# Antibody Fv variants against a thiamine-binding protein domain

The target was a thiamine-binding protein domain-containing protein from Actinomycetota.

Target sequence: MSSEKARAEFTIEPFTEGDPGPHVKETISVAKRSGLNVEIGPFGTTVTGEQEKIFELVSNLLKTAMENGASRVSLQVTSI

Starting Fv, with heavy (HC) and light (LC) chains each numbered sequentially: VH: EVQLVESGGGLVQPGGSLRLSCATSGYTFTDFEMHWMRQAPGKGLEWVAGINVSSGRISHNQRFMDRFTISVDKSTSTAYMQMNSLRAEDTAVYYCARYYDPAGPPPTSDHAVWGQGTLVTVSS VL: DIQMTQSPSSLSASVGDRVTITCRASQDVYDKVNWYQQKPGKAPKLLIYYADNLESGVPSRFSGSGSGTDYTLTISSLQPEDFATYYCQQVAFFPLTFGQGTKVEIK

Predicted complex (target, then binder):
Amino acid sequence: MSSEKARAEFTIEPFTEGDPGPHVKETISVAKRSGLNVEIGPFGTTVTGEQEKIFELVSNLLKTAMENGASRVSLQVTSI
Amino acid sequence: EVQLVESGGGLVQPGGSLRLSCATSGYTFTDFEMHWMRQAPGKGLEWVAGINVSSGRISHNQRFMDRFTISVDKSTSTAYMQMNSLRAEDTAVYYCARYYDPAGPPPTSDHAVWGQGTLVTVSS
Amino acid sequence: DIQMTQSPSSLSASVGDRVTITCRASQDVYDKVNWYQQKPGKAPKLLIYYADNLESGVPSRFSGSGSGTDYTLTISSLQPEDFATYYCQQVAFFPLTFGQGTKVEIK
């Protein structure tokens, strides 16, 4: 079994219009430090890479978001 | 060829309403974001609202949220903006634009494509 | 709202000149800055997406650079058809916001 690739898309509530809150900023920071391909967009953030690394990142993202005041994280992981 | 064609602009009295349409072709409508921008005569560009077409999520510029409502019809690949309670300061050319969706399939085409605009004139 | 401050507001230059337009965001926008060209009576046209990626079909004399809060559009050798107004836009966070524009006039 070769390593598989995956894509994680996440959105973090509450949506802080005009000035992203710490729940968003700290989560983006964790994603960028992962070394995976990160695409930040206004509707959410997408990360692509090896599936094992995506699973590790998702765990850290969820913890970081909730620790910094997120009320909900919506997550979609897709096999590539 | 990717095309976006706005229509529905025109002359309207203050307090009136218009519905703008953005007919699209040449790409998969649900793979992209759709945004509305405007430009008052001699002024710069301003973002009005956007929708992620696949998820249906919408964001509005707070300045217009109660007066302007956007929607899409996936079956006709058309986006709409309903404009209510129009004021003289809403006079502008209104553009629709298809933007790349980072969560969508990798694009094989341009990251942003704009229509040619439709003029809305609100005259007392 | 994230403010995009563009400078200069206008400039005049000769054909062949190197032209530089800057855009400063009020906070980090993670390289999600697009650059547009708009000619009178026409819709904006995308030149550069996500700070430094050249859009398909755009001449290679256009380039983008920057990170964090500071972004730059460069025209390496100005051509007569480059007379236009140029805008930056951040696309990282809602509301999406534009710079106020830079009008480039050709002598």

All structures and binding effects here are computed estimates that only experiments could confirm.

## The light-chain loops and HC Arg57

Step 1 combined HC p.Ile58Gly and p.Gly104Ile with LC p.Tyr30Gln and p.Leu96Phe, and came out far behind the starting design in the prediction. No reliable binding mode emerged. LC Tyr30 had rested on target Ile28 and Ile40, and LC Leu96 on target Pro42; polar glutamine and bulkier phenylalanine may have suited those nonpolar surfaces poorly.

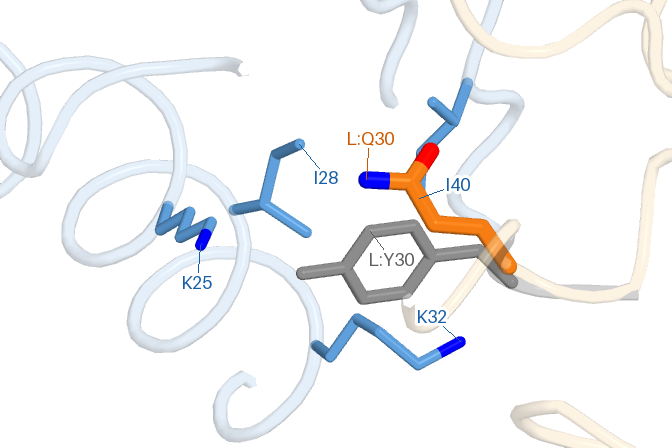
LC p.Tyr30Gln overlaid on the earlier pose near target Ile28 and Ile40, with the old side chain gray, the new one orange and target residues blue. In every panel, a dashed line is a polar contact in that particular model; the text follows the consensus of the predictions, so the two can differ.

In step 2, LC p.Tyr30Arg with p.Ala92Ile had a strongly negative predicted effect. LC Ile92 settled against target Ile40, but LC Arg30 only grazed that residue and lost target Ile28. Despite added heavy-chain contacts, LC Phe93 left target Pro20 and the backbone hydrogen bond between LC Phe94 and target Gly18 disappeared.

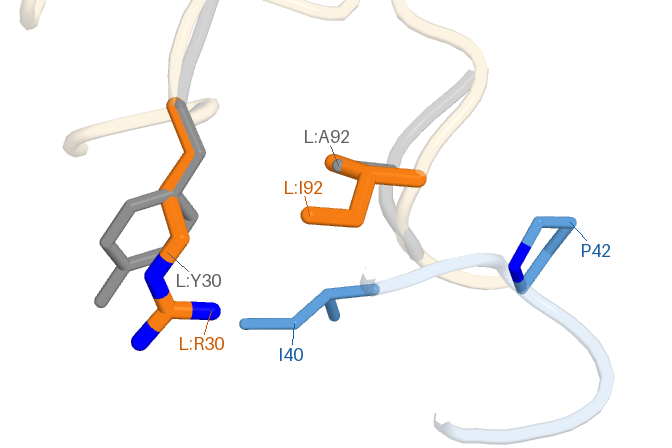
LC p.Tyr30Arg and p.Ala92Ile near target Ile40 and Pro42, with the old binder overlaid on the new pose.

Step 3, HC p.Arg57Trp and p.Gly104Glu with LC p.Lys32His, was expected to reduce affinity sharply. The complex could not be placed with confidence. HC Arg57 had lain against target Phe15 and Phe43 and hydrogen-bonded to the latter's backbone, while LC Lys32 had formed a salt bridge with target Glu39. Shorter, mostly neutral histidine would struggle to keep that pairing.

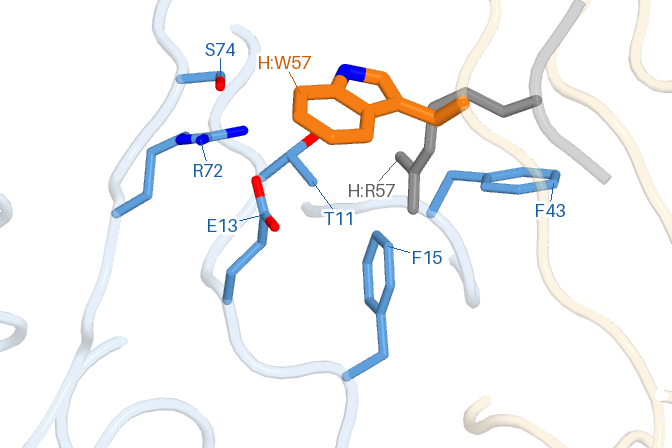
HC p.Arg57Trp beside target Phe15 and Phe43.

For step 4, LC p.Tyr50Leu, p.Val91Tyr and p.Phe94Tyr together finished far behind in the prediction, with the pose unresolved. LC Phe94 had covered target Pro42 and Phe43, and LC Val91 had brushed target Gly41 and Pro42, so the tyrosines may have crowded this turn.

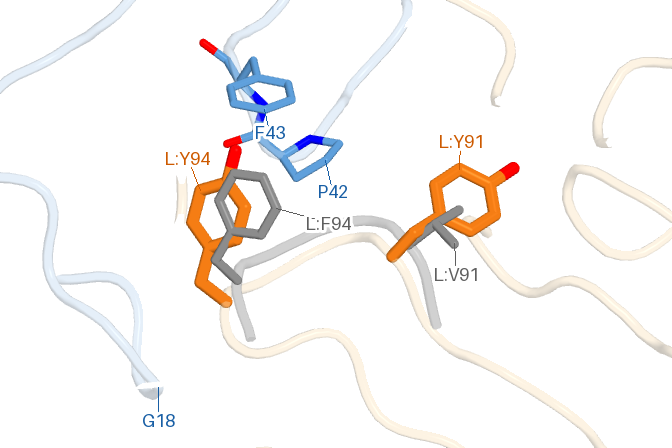
LC p.Phe94Tyr and p.Val91Tyr overlaid on the earlier pose near target Gly18, Pro42 and Phe43.

Step 5 brought LC p.Gln27Asn, p.Tyr30Trp, p.Ala92Met and p.Leu96Arg, and the predicted effect was heavily negative. No dependable pose remained. Shortening LC Gln27 risked its hydrogen bond to target Asp19, and LC Arg96 put a charge where leucine had met nonpolar target Pro42.

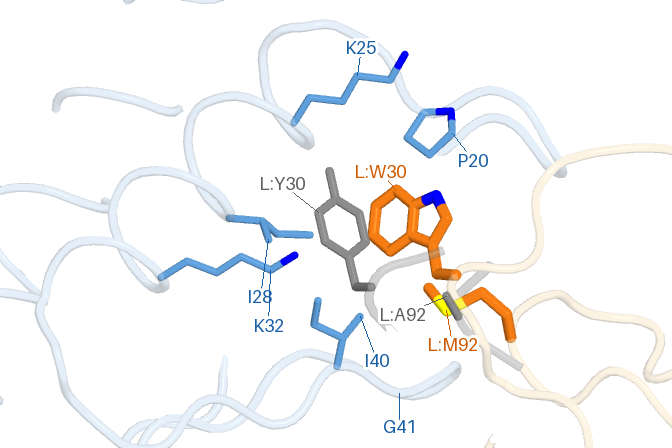
LC p.Tyr30Trp and p.Ala92Met near target Ile28, Ile40 and Gly41.

## Around target Phe43 and Gly18

In step 6, HC p.Gly50Leu, p.Ile51Phe and p.Arg57Pro were expected to reduce affinity greatly, and the docking was uncertain. The first two added bulk at the edge of target Phe43, while proline lacked the reach and hydrogen-bond donors that HC Arg57 had offered it.

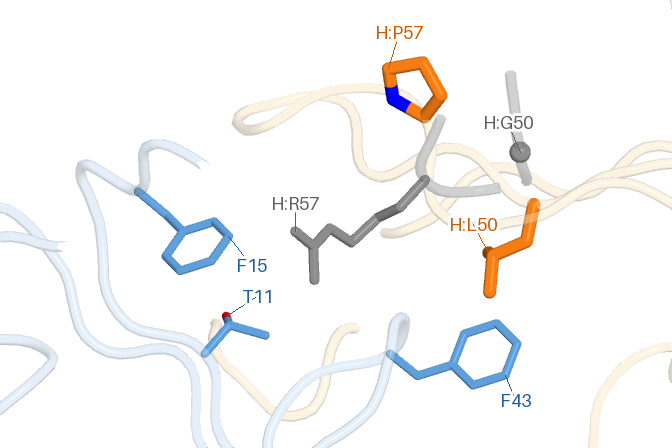
HC p.Arg57Pro and p.Gly50Leu near target Phe15 and Phe43.

Step 7 joined HC p.Ile58Pro and p.Ser59Leu to LC p.Tyr50Met and p.Ala92Val, and came out behind in the prediction. The Fv took a different pose. HC residues 58 and 59 moved from the fringe of target Phe43 toward target Glu26, LC residue 50 lost its faint contact with target Glu39, and LC Val92 lay against target Arg33 and Ser34.

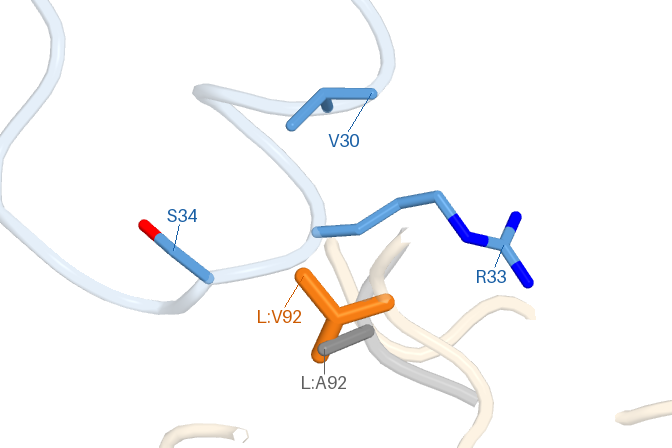
LC p.Ala92Val near target Val30, Arg33 and Ser34, with the old binder overlaid on the new pose.

With HC p.Arg57Lys, HC p.Gly104Asn and LC p.Phe94Tyr, step 8 had a large negative predicted effect and no trustworthy pose. Lysine kept the charge of HC Arg57 but not its flat guanidinium group, which plausibly suited the target's aromatic Phe15 and Phe43.

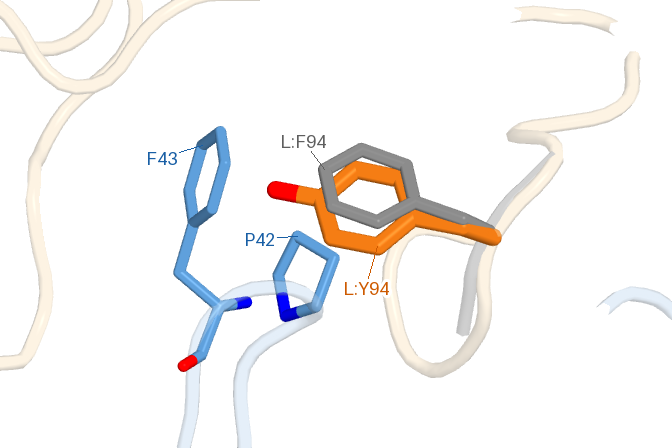
LC p.Phe94Tyr overlaid on the earlier pose beside target Pro42 and Phe43.

Step 9 paired HC p.Gly50Asn with LC p.Pro95Thr and fell far behind in the prediction, leaving the binding mode undefined. The original residues had only skimmed target Phe43 and Gly18, respectively, so lost contacts explained little. Loop shape may have depended on the glycine or the proline.

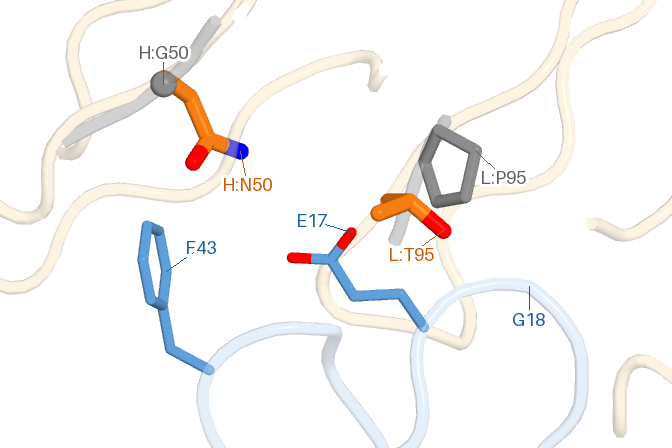
LC p.Pro95Thr and HC p.Gly50Asn overlaid on the earlier pose near target Glu17, Gly18 and Phe43.

HC p.Ile51Ala, p.Asn52Val and p.Gly104Phe with LC p.Phe93Gln, in step 10, were expected to reduce affinity substantially. No convincing complex formed. LC Phe93 had sat against target Pro20 and Ile28, a hydrophobic patch that glutamine would probably cover less well.

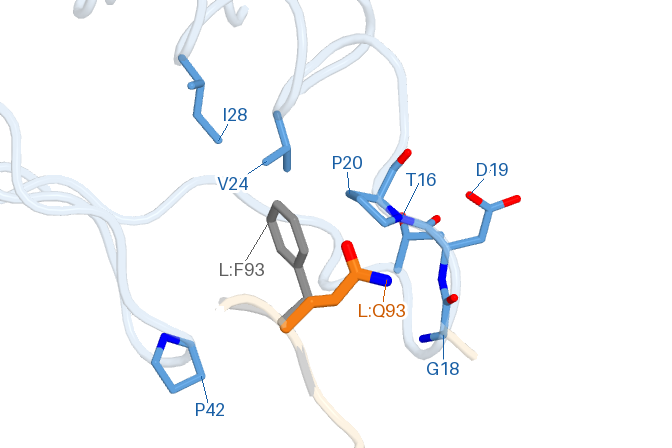
LC p.Phe93Gln overlaid on the earlier pose near target Pro20, Val24 and Ile28.

Step 11 tested HC p.Asn52Val with LC p.Ala92Val, and the predicted effect was strongly negative. HC Val52 kept contact with target Phe43 and LC Val92 pressed on target Ile40, but LC Phe94 lost its backbone bond to target Gly18. The same loss in step 2 suggested that extra bulk at LC position 92 displaced the loop.

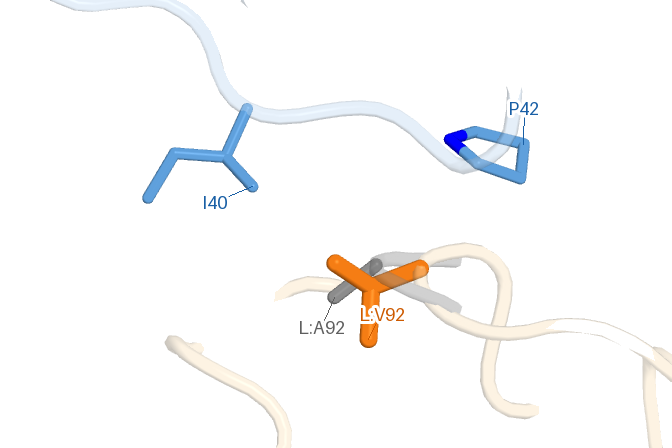
LC p.Ala92Val beside target Ile40 and Pro42.

## The Glu39 strand and the Pro42 turn

Step 12 combined HC p.Asn52Leu, p.Ala103Gly and p.Gly104Ser with LC p.Lys32Arg, and came out ahead in the prediction. LC Arg32 stayed against target Ile40 and exchanged the salt bridge with target Glu39 for a hydrogen bond to the Ile40 backbone. HC Leu52 offered target Phe43 a nonpolar partner, HC Gly103 eased off target Glu9, and HC Ser104 made no lasting contact. Their contributions could not be separated, and all were carried into the new running best.

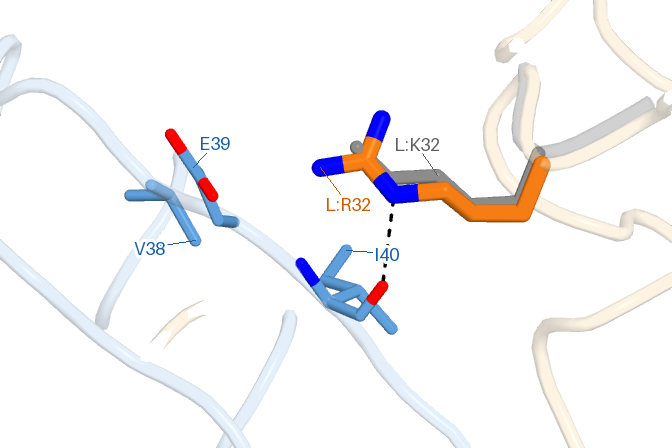
LC p.Lys32Arg beside target Val38, Glu39 and Ile40.

In step 13, HC p.Glu33Phe, p.Pro102Gln and p.Gly103Phe with LC p.Arg32Leu were expected to reduce affinity steeply. Yet contacts multiplied: HC Phe33 reached target Pro42, HC Gln102 hydrogen-bonded to target Gly44 and Thr46, and HC Phe103 met target Glu9, Phe43 and Gly44. LC Leu32 could not keep the bond to the target Ile40 backbone, which may have mattered, but the contacts did not fully explain the result.

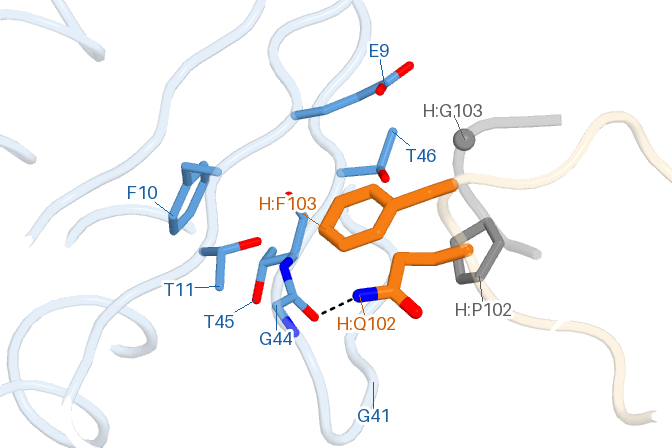
HC p.Pro102Gln and p.Gly103Phe near target Glu9, Gly41, Gly44 and Thr46.

Step 14, HC p.Asp101Asn with LC p.Phe94Leu, had a positive predicted effect and became the running best. LC Leu94 preserved the contacts with target Gly18, Pro42 and Phe43 and added target Glu17. HC Glu33 also reached target Pro42, HC His35 met target Phe43, and HC Ser59 hydrogen-bonded to target Glu17. The smaller leucine may have allowed closer seating, although HC Asn101, which made no stable contact, could have helped by removing a negative charge.

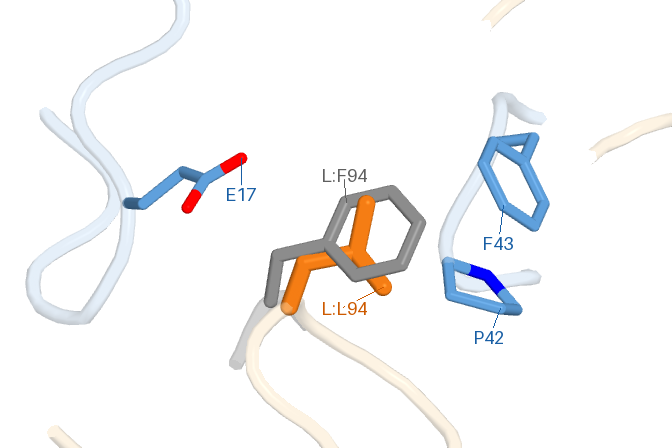
LC p.Phe94Leu beside target Glu17, Pro42 and Phe43.

## The rim of the interface

Step 15 introduced HC p.Ile51Val, p.Ile58Lys and p.Pro106Val, which were expected to enhance affinity and were carried into the running best. HC Val51 only brushed target Phe43, as isoleucine had, and the other positions stayed clear of the target. LC Tyr30 gained target Lys32 while HC Pro102 left target Ile40, so the effect was probably indirect.

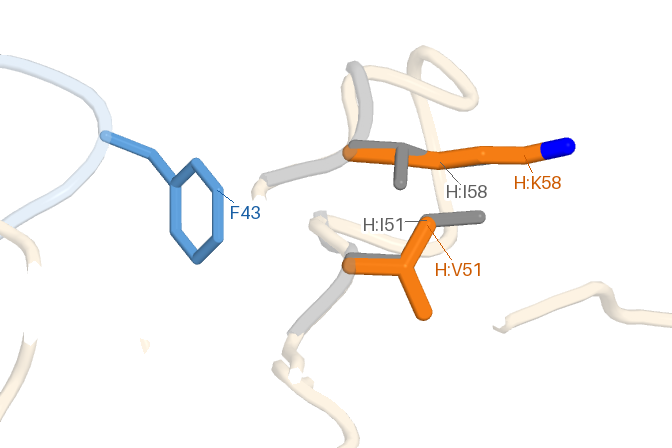
HC p.Ile51Val and p.Ile58Lys, shown with target Phe43.

For step 16, HC p.Gly50Lys and p.Ser59Ala with LC p.Val91Ile landed far behind the running best in the prediction, without a credible pose. Alanine removed the HC Ser59 hydroxyl that had been positioned by target Glu17, and lysine may have been too large beside target Phe43.

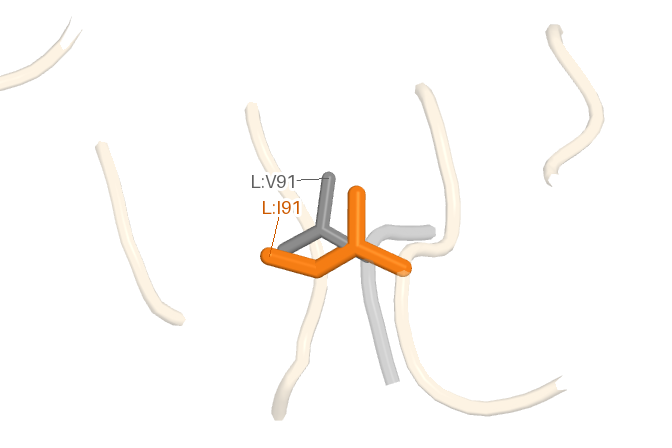
LC p.Val91Ile overlaid on the earlier pose, with no target residue close enough to draw.

Step 17 combined HC p.Glu33Tyr and p.Tyr100Lys with LC p.Ala92Tyr, and its predicted effect was severely negative. The pose was again unresolved. The new rings may have been too bulky where HC Glu33 had met target Pro42 and Phe43 and LC Ala92 had skimmed target Ile40 to Pro42. HC Tyr100 had only grazed target Glu39.

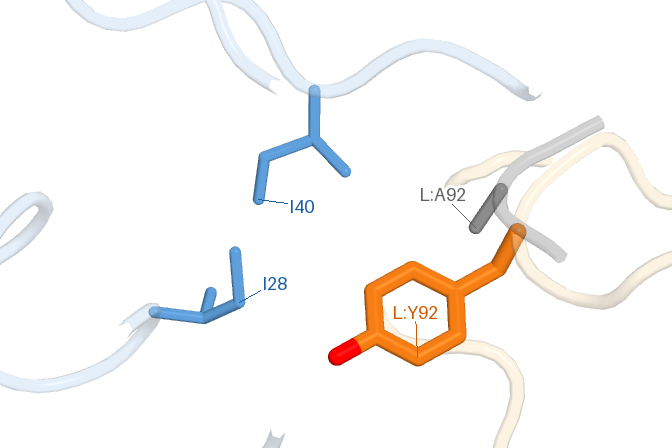
LC p.Ala92Tyr near target Ile28 and Ile40.

## What the target wants from a binder

The best design overall came from step 15 and included the replacements of steps 12 and 14. It came out far ahead of the start in the prediction, with a confidently modelled interface.

Final sequence: VH: EVQLVESGGGLVQPGGSLRLSCATSGYTFTDFEMHWMRQAPGKGLEWVAGVLVSSGRKSHNQRFMDRFTISVDKSTSTAYMQMNSLRAEDTAVYYCARYYNPGSPVPTSDHAVWGQGTLVTVSS VL: DIQMTQSPSSLSASVGDRVTITCRASQDVYDRVNWYQQKPGKAPKLLIYYADNLESGVPSRFSGSGSGTDYTLTISSLQPEDFATYYCQQVAFLPLTFGQGTKVEIK

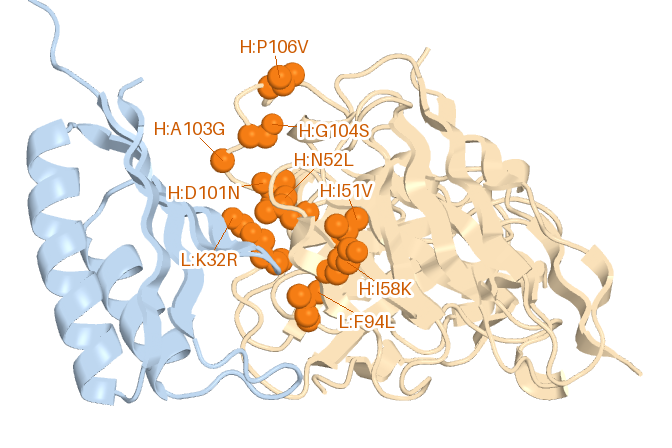
The whole final complex, with the target pale blue, the binder pale orange and side chains that differ from the start as orange spheres.

Because replacements always came in groups, each preference is an inference. The predictions favored enclosing target Pro42 and Phe43 with leucines at HC 52, LC 94 and LC 96, supported by HC Glu33 and His35, with HC Arg57 spanning target Phe15 and Phe43. They also favored aromatic LC Tyr30 and Phe93 over the hydrophobic surface of target Pro20, Ile28 and Ile40.

Hydrogen bonds framed this core. LC Arg32 bound the target Ile40 backbone, LC Leu94 and Asp1 bound target Gly18, LC Gln27 reached target Lys25, and HC Ser59 met target Glu17. The backbones of HC Pro102 and Gly103 bonded to target Thr46 and Glu39, respectively.

The predictions argued against enlarging HC Gly50, LC Val91 or LC Ala92, placing aromatic rings at HC 33 or tyrosine at LC 94, going beyond serine in size at HC 104, and replacing HC Arg57 or LC Tyr30. Modest side chains that preserved the backbone bonds to target Gly18 and Ile40 fared better than added bulk.